# Side-chain changes in a minibinder against an SCP2 domain-containing protein

The starting design was an 84-residue minibinder that laid its strands and loops against a mostly helical site on an SCP2 domain-containing protein from Methylocystaceae.

Target sequence: MPTVRDVLDRAAQMIDTHRDKASSLGARYKFVLKGDGACTFVLNLTADDPGVREGESEADCTIRVAAADFVRMAEGEVDSRDLFFAGKLKVDGDMGLALKLKKMIASA

Starting design: DPDGFELERDGLVVFKKLYDNGRVVVAIEDERDDNPQAVEVAASHFREIRRFLERLAARTELSPAEIKREVKRFLRERFGADFN

The two are predicted to dock like this:
Amino acid sequence: MPTVRDVLDRAAQMIDTHRDKASSLGARYKFVLKGDGACTFVLNLTADDPGVREGESEADCTIRVAAADFVRMAEGEVDSRDLFFAGKLKVDGDMGLALKLKKMIASA
Amino acid sequence: DPDGFELERDGLVVFKKLYDNGRVVVAIEDERDDNPQAVEVAASHFREIRRFLERLAARTELSPAEIKREVKRFLRERFGADFN
């Protein structure tokens, strides 16, 4: 089973491989993962130093979810909208940016 | 679902959800459009927005474009809220 670290490593590789597409979002996304495997990281999807960085740096959109659900979502095992309506995924900041990220991931 | 509502038609999704922070989000996702949109308004409007969307969903003759136009018009006219 993939770990949070495995998912982050893949995200960093995808960002490096598809820099133009990833940076076209023009936003920073903070993920606050709770429970077993808890951590906080920022996906920088701007043209200025894009990548994945652990920590609490500033972001335009913050997503809060259990680490286990984050992995299931990244593996396609659960839909982010289902988590959102169940109250298990919370978005703070620009919801439009969150939806753009969802759409970009789905098209990959 | 007491906190949320979703209207889906031919690749268009319009949803609203009540947040714990006293805000309601209304969002539009359209498969034909690369720019999904959302706006937040005060939670006091929660029931009015839900009722509007329920009535809109019942109008099965409306196209996705007509639904999107009606949602945008409603939010702008009633609450002064524009999507960006």
């Amino acid at each position: 089973m993939p770990t949070v670290r495995d998912v982050l490593d893949r995200a960093a590789q995808m960002i490096d491989t598809h820099r133009d597409k990833a940076s076209s979002l023009g936003a920073r996304y903070k993920f606050v993962l709770k429970g077993d495997g808890a951590c906080t990281f920022v996906l920088n999807l701007t043209a200025d130093d894009p990548g994945v960085r652990e920590g609490e740096s500033e972001a335009d959109c913050t997503i809060r979810v259990a680490a286990a659900d984050f992995v299931r979502m990244a593996e396609g095992e659960v839909d982010s909208r289902d988590l959102f309506f169940a109250g298990k995924l919370k978005v703070d900041g620009d919801m439009g940016l969150a939806l753009k990220l969802k759409k970009m991931i789905a098209s990959a | 679902d007491p906190d949320g509502f979703e209207l889906e038609r031919d690749g268009l999704v319009v949803f609203k959800k009540l947040y714990d922070n006293g805000r309601v989000v209304v969002a539009i996702e359209d498969e034909r459009d690369d720019n999904p949109q959302a706006v937040e308004v005060a939670a006091s409007h929660f029931r009015e927005i839900r009722r509007f969307l329920e009535r809109l969903a019942a109008r099965t003759e409306l196209s996705p474009a007509e639904i999107k136009r009606e949602v945008k018009r409603f939010l702008r006219e009633r609450f002064g809220a524009d999507f960006n």

Binder residues F15, K17, Y19, V25, P36 and A38 covered a hydrophobic patch formed by target F84, F85, M95 and L99. Around it, the binder's acidic E6, D20, E29 and D34 formed salt bridges with a basic rim of target R81, K90, K102 and K103. All structures and outcomes described here came from computation, not experiment. Each mutant was made from and compared with the working design, initially the starting sequence.

## K to R at position 16, D to E at position 30, D to T at position 34

This mutant ranked worse and was set aside. Binder D34 had formed a salt bridge with target K103, which threonine cannot do, and D30 had made a backbone hydrogen bond to the same residue. The lost charge may have mattered, but the mutant could not be placed reliably.

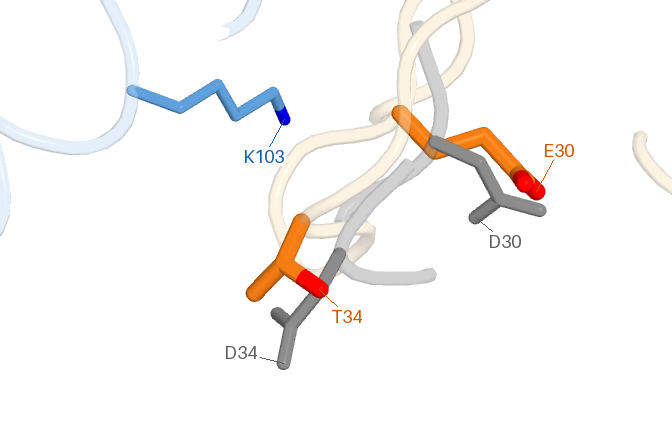
D to E at position 30 and D to T at position 34 near target K103, with old side chains gray, new ones orange and target residues blue. The close-ups each come from a single predicted structure, whose polar contacts are dashed; the description keeps to bonds found in a majority of the models.

## D to N at position 20, E to Y at position 31, D to G at position 33

Predicted affinity was lower, and the binding mode was uncertain. Binder D20 had paired with target K90, while E31 and D33 lay by target K103. Every change removed negative charge, plausibly weakening attraction to the basic rim.

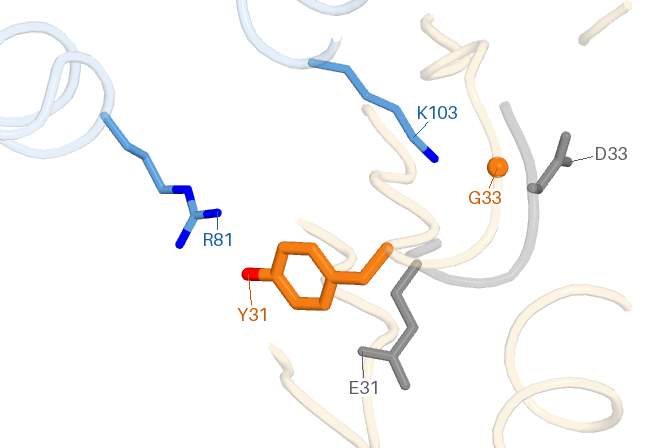
E to Y at position 31 and D to G at position 33, overlaid on the earlier pose, with target R81 and K103.

## F to W at position 15

This change was predicted to boost binding. Phenylalanine had rested against target F84, F85 and L99, and tryptophan kept those partners while reaching R81 and M95. Elsewhere, binder P36 gained contact with target K103, and binder V13 lost it with R81. The larger ring probably filled the hydrophobic patch more completely. The mutant became the working design.

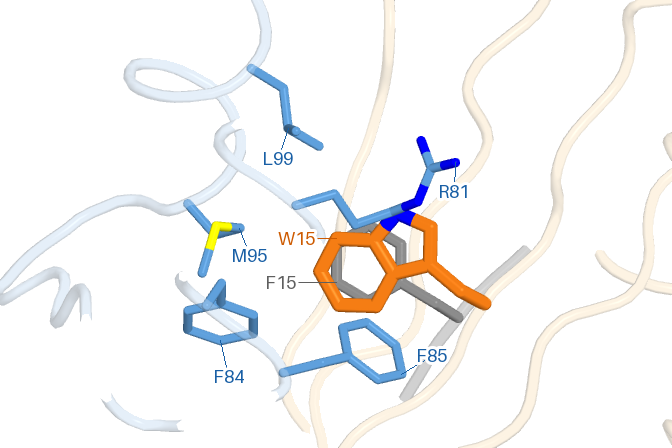
F to W at position 15 among target R81, F84, F85, M95 and L99.

## Y to I at position 19, D to W at position 20, P to W at position 36

The combination ranked far worse. Isoleucine retained contact with target F84 but lost the tyrosine's hydrogen bond to the target V91 backbone, and W20 merely packed against target K90 where a salt bridge had been. W36 traded target K100 for K102, while binder W15 lost target L99. Added hydrophobic bulk apparently could not replace the polar interactions.

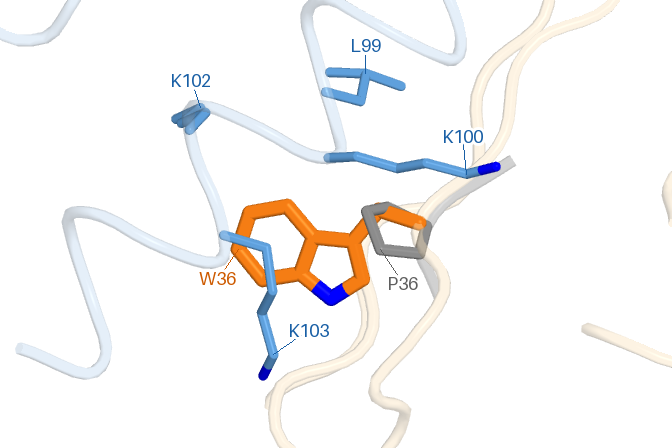
P to W at position 36 beside target L99, K100, K102 and K103.

## W to Y at position 15, K to A at position 17, A to P at position 42

These changes were expected to reduce affinity sharply, and no dependable complex emerged. Binder W15 and K17, both against target F84 and F85, were made smaller. Position 42 had no stable target contact, but proline may have disrupted its strand.

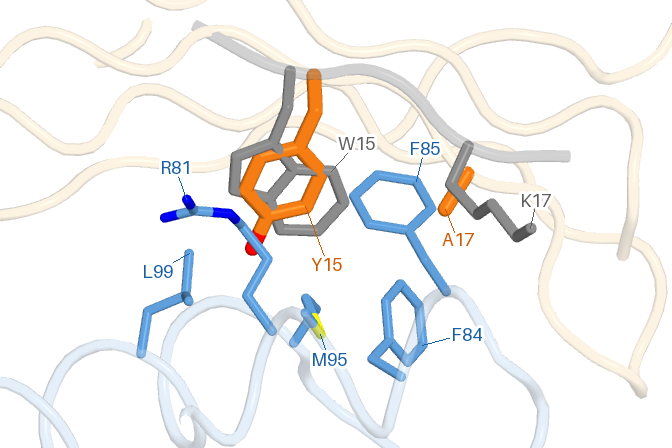
W to Y at position 15 and K to A at position 17 near target F84, F85 and M95.

## E to R at position 6, A to V at position 38

The pair was predicted to be tolerated, without gain, and was not kept. Position 6 exchanged a salt bridge with target R81 for one with D82, leaving its new positive charge close to R81. V38 added target G96 to its M95 contact, while binder W15 lost R81. Gains and losses may have cancelled.

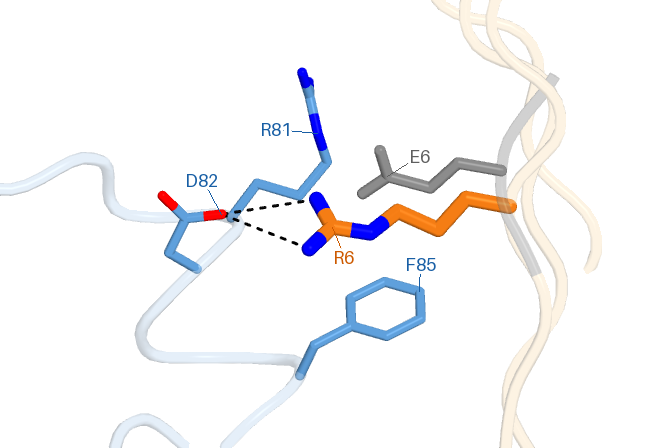
E to R at position 6 with target R81, D82 and F85.

## W to Y at position 15

Alone, this change was predicted to diminish binding. Tyrosine still met target R81, F84 and F85 but no longer reached M95 or L99, suggesting that tryptophan's value lay in spanning the whole patch.

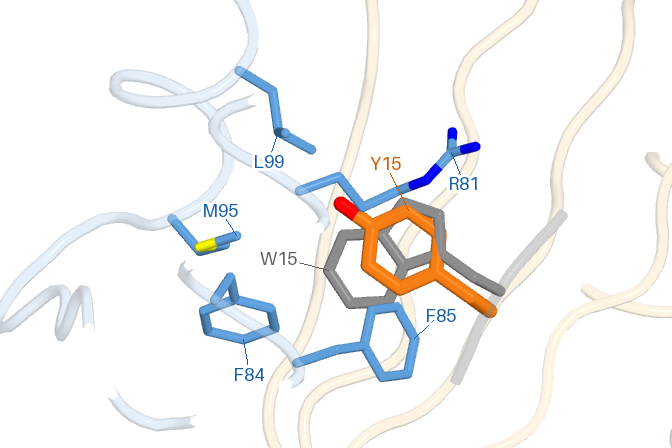
W to Y at position 15 among target R81, F84, F85, M95 and L99.

## W to I at position 15, P to N at position 36, E to S at position 40

Predicted affinity was much lower, with no trustworthy placement. The mutant gave up the central aromatic ring and a proline that had lain against target L99, K100 and K103. Those losses probably outweighed that of binder E40, which only grazed target G93.

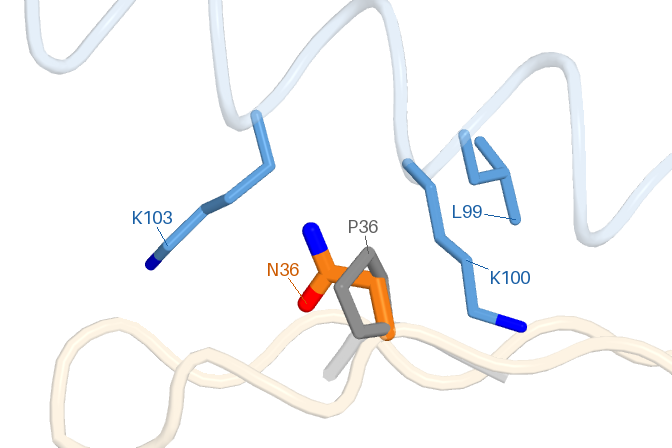
P to N at position 36, overlaid on the earlier pose, with target L99, K100 and K103.

## V to S at position 25

Serine ranked worse. Valine had packed against target M95, which the smaller, polar side chain scarcely reached. The methionine appeared to favor a nonpolar neighbor.

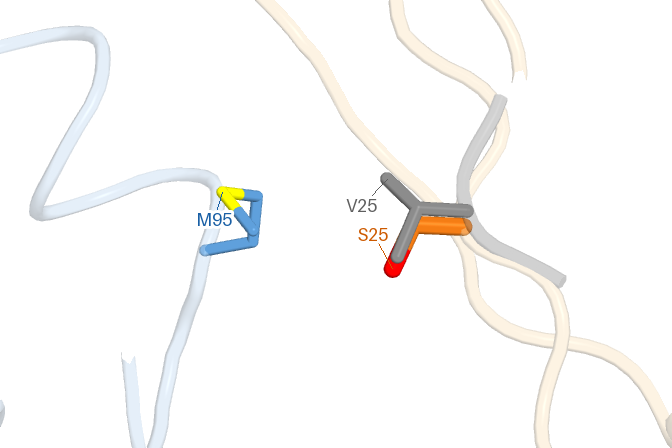
V to S at position 25 beside target M95.

## E to R at position 6, Y to M at position 19, H to N at position 45

Together these changes were predicted to be advantageous, and all were carried forward. Binder R6 again paired with target D82, and V13 replaced W15 against target R81. M19 kept target F84 but lost V91, while position 45 stayed out of steady contact. The contacts did not clearly explain the gain, and no single change could be credited.

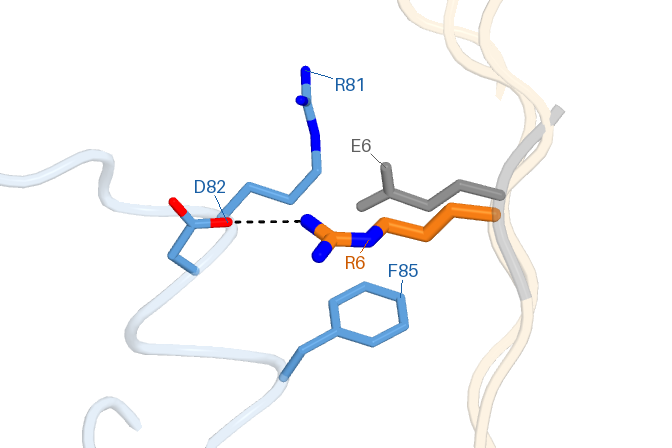
E to R at position 6 near target R81, D82 and F85.

## K to F at position 17, D to Y at position 33

This pair was predicted to be severely damaging and left the pose unresolved. Binder K17 had packed against target F84 and F85 and hydrogen-bonded to the F85 backbone, a bond that a phenyl ring cannot supply. Losing the acid near target K103 may also have contributed.

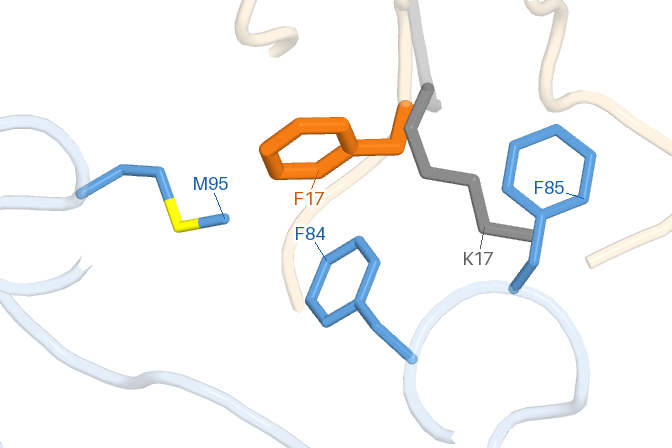
K to F at position 17 with target F84, F85 and M95.

## F to Y at position 5, D to E at position 30, Q to S at position 37

The mutant ranked worse, for reasons the contacts did not reveal. Position 30 retained its backbone hydrogen bond to target K103, and positions 5 and 37 still only brushed target F85 and L99, respectively.

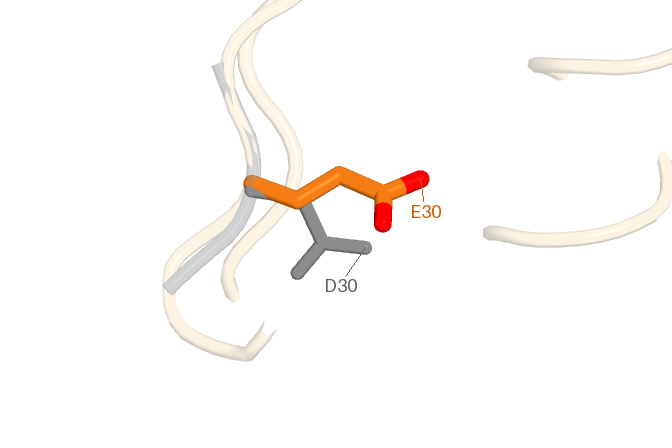
D to E at position 30, with no target residue near enough to draw.

## E to Q at position 29, N to D at position 35

Predicted affinity fell steeply. Binder E29 had formed salt bridges with target R81 and K102, whereas glutamine offered only a hydrogen bond to R81, though packing against L99 persisted. D35 gained a salt bridge with target K100. The charge at position 29 was the likelier loss, although neither change was tested alone.

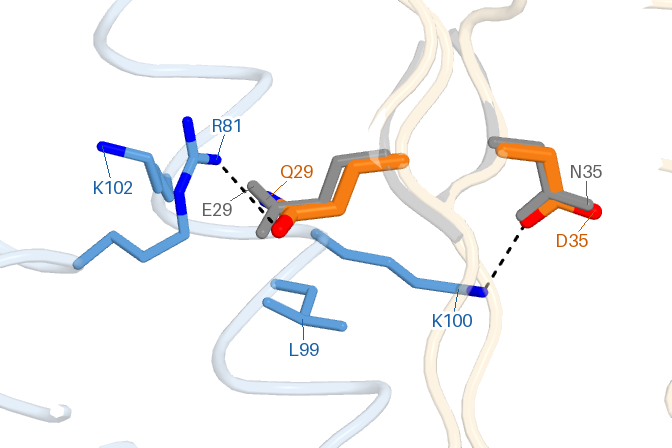
E to Q at position 29 and N to D at position 35 with target R81, L99, K100 and K102.

## W to V at position 15, K to M at position 17, D to W at position 33

This mutant ranked far worse and could not be positioned with confidence. Valine was presumably too small to stretch from target F84 to L99, and methionine lacked the lysine's amine for bonding to the target F85 backbone. An acid near target K103 was also removed.

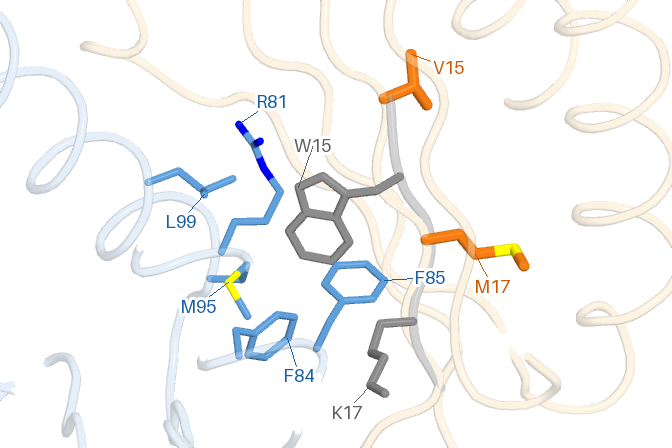
W to V at position 15 and K to M at position 17, overlaid on the earlier pose, near target F84, F85 and L99.

## K to A at position 16, A to V at position 38

These changes were expected to enhance affinity, and both entered the working design. V38 extended its packing from target M95 to G96, position 16 remained marginal to target F85, and binder P36 lost target K103. Fuller packing or less positive charge near a basic site could have helped, but V38 had brought no net gain alongside R6 earlier.

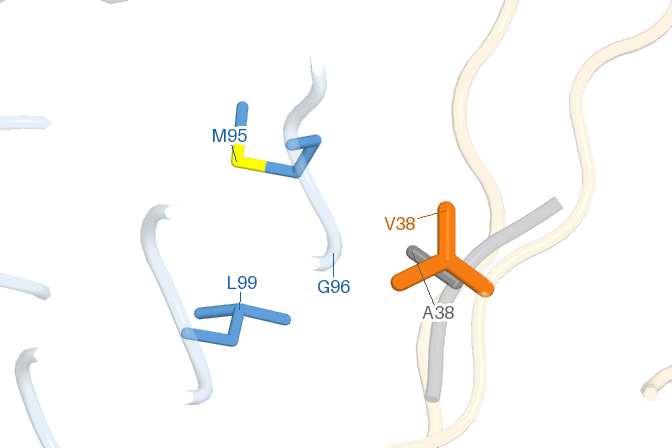
A to V at position 38 beside target M95, G96 and L99.

## D to P at position 20, E to G at position 31, D to L at position 33

Binding was predicted to diminish. Position 20 lost its salt bridge with target K90, and positions 31 and 33 lost their backbone hydrogen bonds to target K103. The acidic loops seemed to supply both complementary charge and a suitable shape.

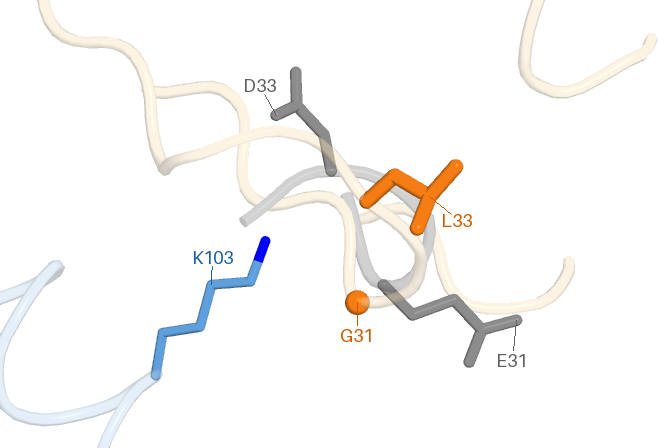
D to L at position 33 and E to G at position 31 near target K103.

## V to T at position 39

Threonine ranked about the same and was not adopted. Neither of these similarly shaped side chains steadily touched the target, which may explain the tolerance, although binder V38 lost contact with target G96.

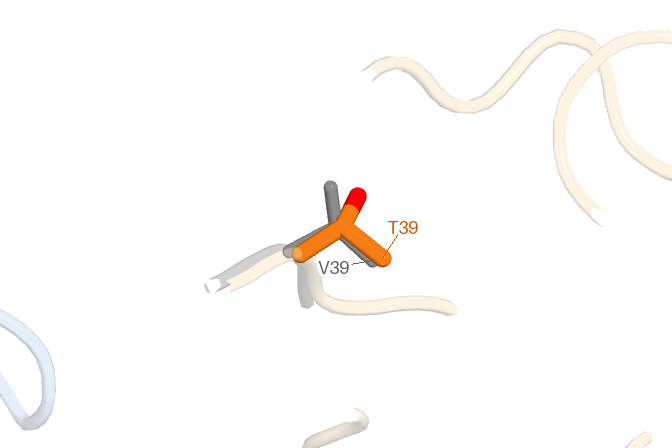
V to T at position 39, with no target residue near enough to draw.

## A to M at position 27

This change was predicted to be highly damaging. Alanine had only skimmed target L99, and the mutant yielded no reliable complex. The longer side chain may have crowded the interface, so light contact need not mean spare room.

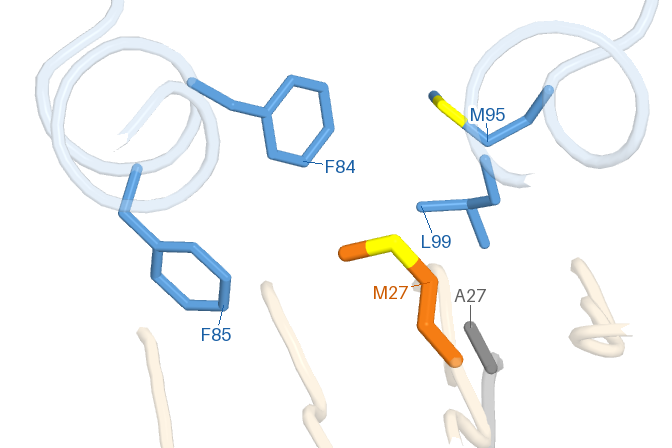
A to M at position 27 among target F84, F85, M95 and L99.

## W to Y at position 15, in the later working design

Here tyrosine ranked far worse. It touched target R81, F84 and F85 but again missed M95 and L99, and this time binder V25 also lost M95, which may account for the larger penalty.

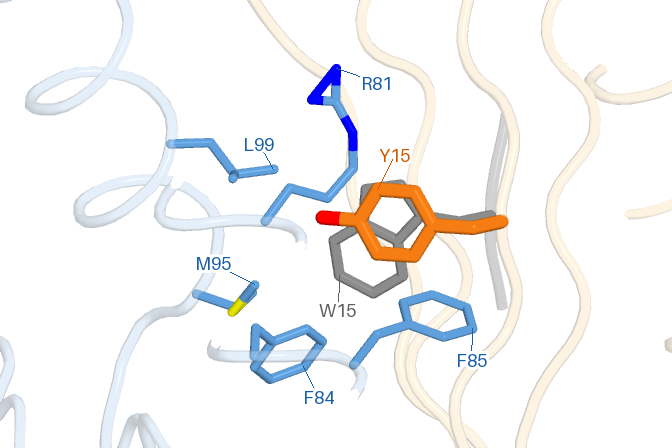
W to Y at position 15 with target R81, F84, F85, M95 and L99.

## The final design and the target's preferences

The best design ranked far better than the start and had a confidently predicted interface. It carried E to R at position 6, F to W at position 15, K to A at position 16, Y to M at position 19, H to N at position 45 and A to V at position 38.

Final design: DPDGFRLERDGLVVWAKLMDNGRVVVAIEDERDDNPQVVEVAASNFREIRRFLERLAARTELSPAEIKREVKRFLRERFGADFN

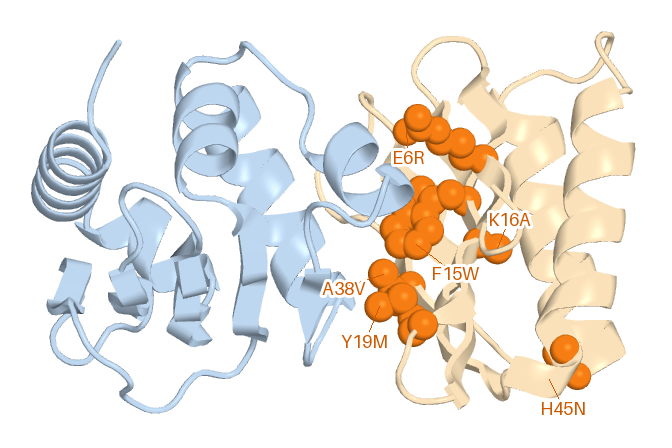
The final complex, with the target pale blue, the binder pale orange and side chains that differ from the start as orange spheres.

The predictions favored a hydrophobic center with acidic edges. On the binder, tryptophan at position 15 best spanned target F84, F85, M95 and L99, supported by nonpolar residues at positions 19, 25, 36 and 38. Lysine at position 17 combined packing with a hydrogen bond to the target backbone. Acids at binder positions 20 and 29 and around positions 30 to 34 suited the basic rim, although the evidence for these and for K17 came from combined changes. Position 6 accepted either charge.

The predictions disfavored a smaller side chain at position 15, a small polar one at position 25, added bulk at position 27, and removal of the acids facing the target's lysines.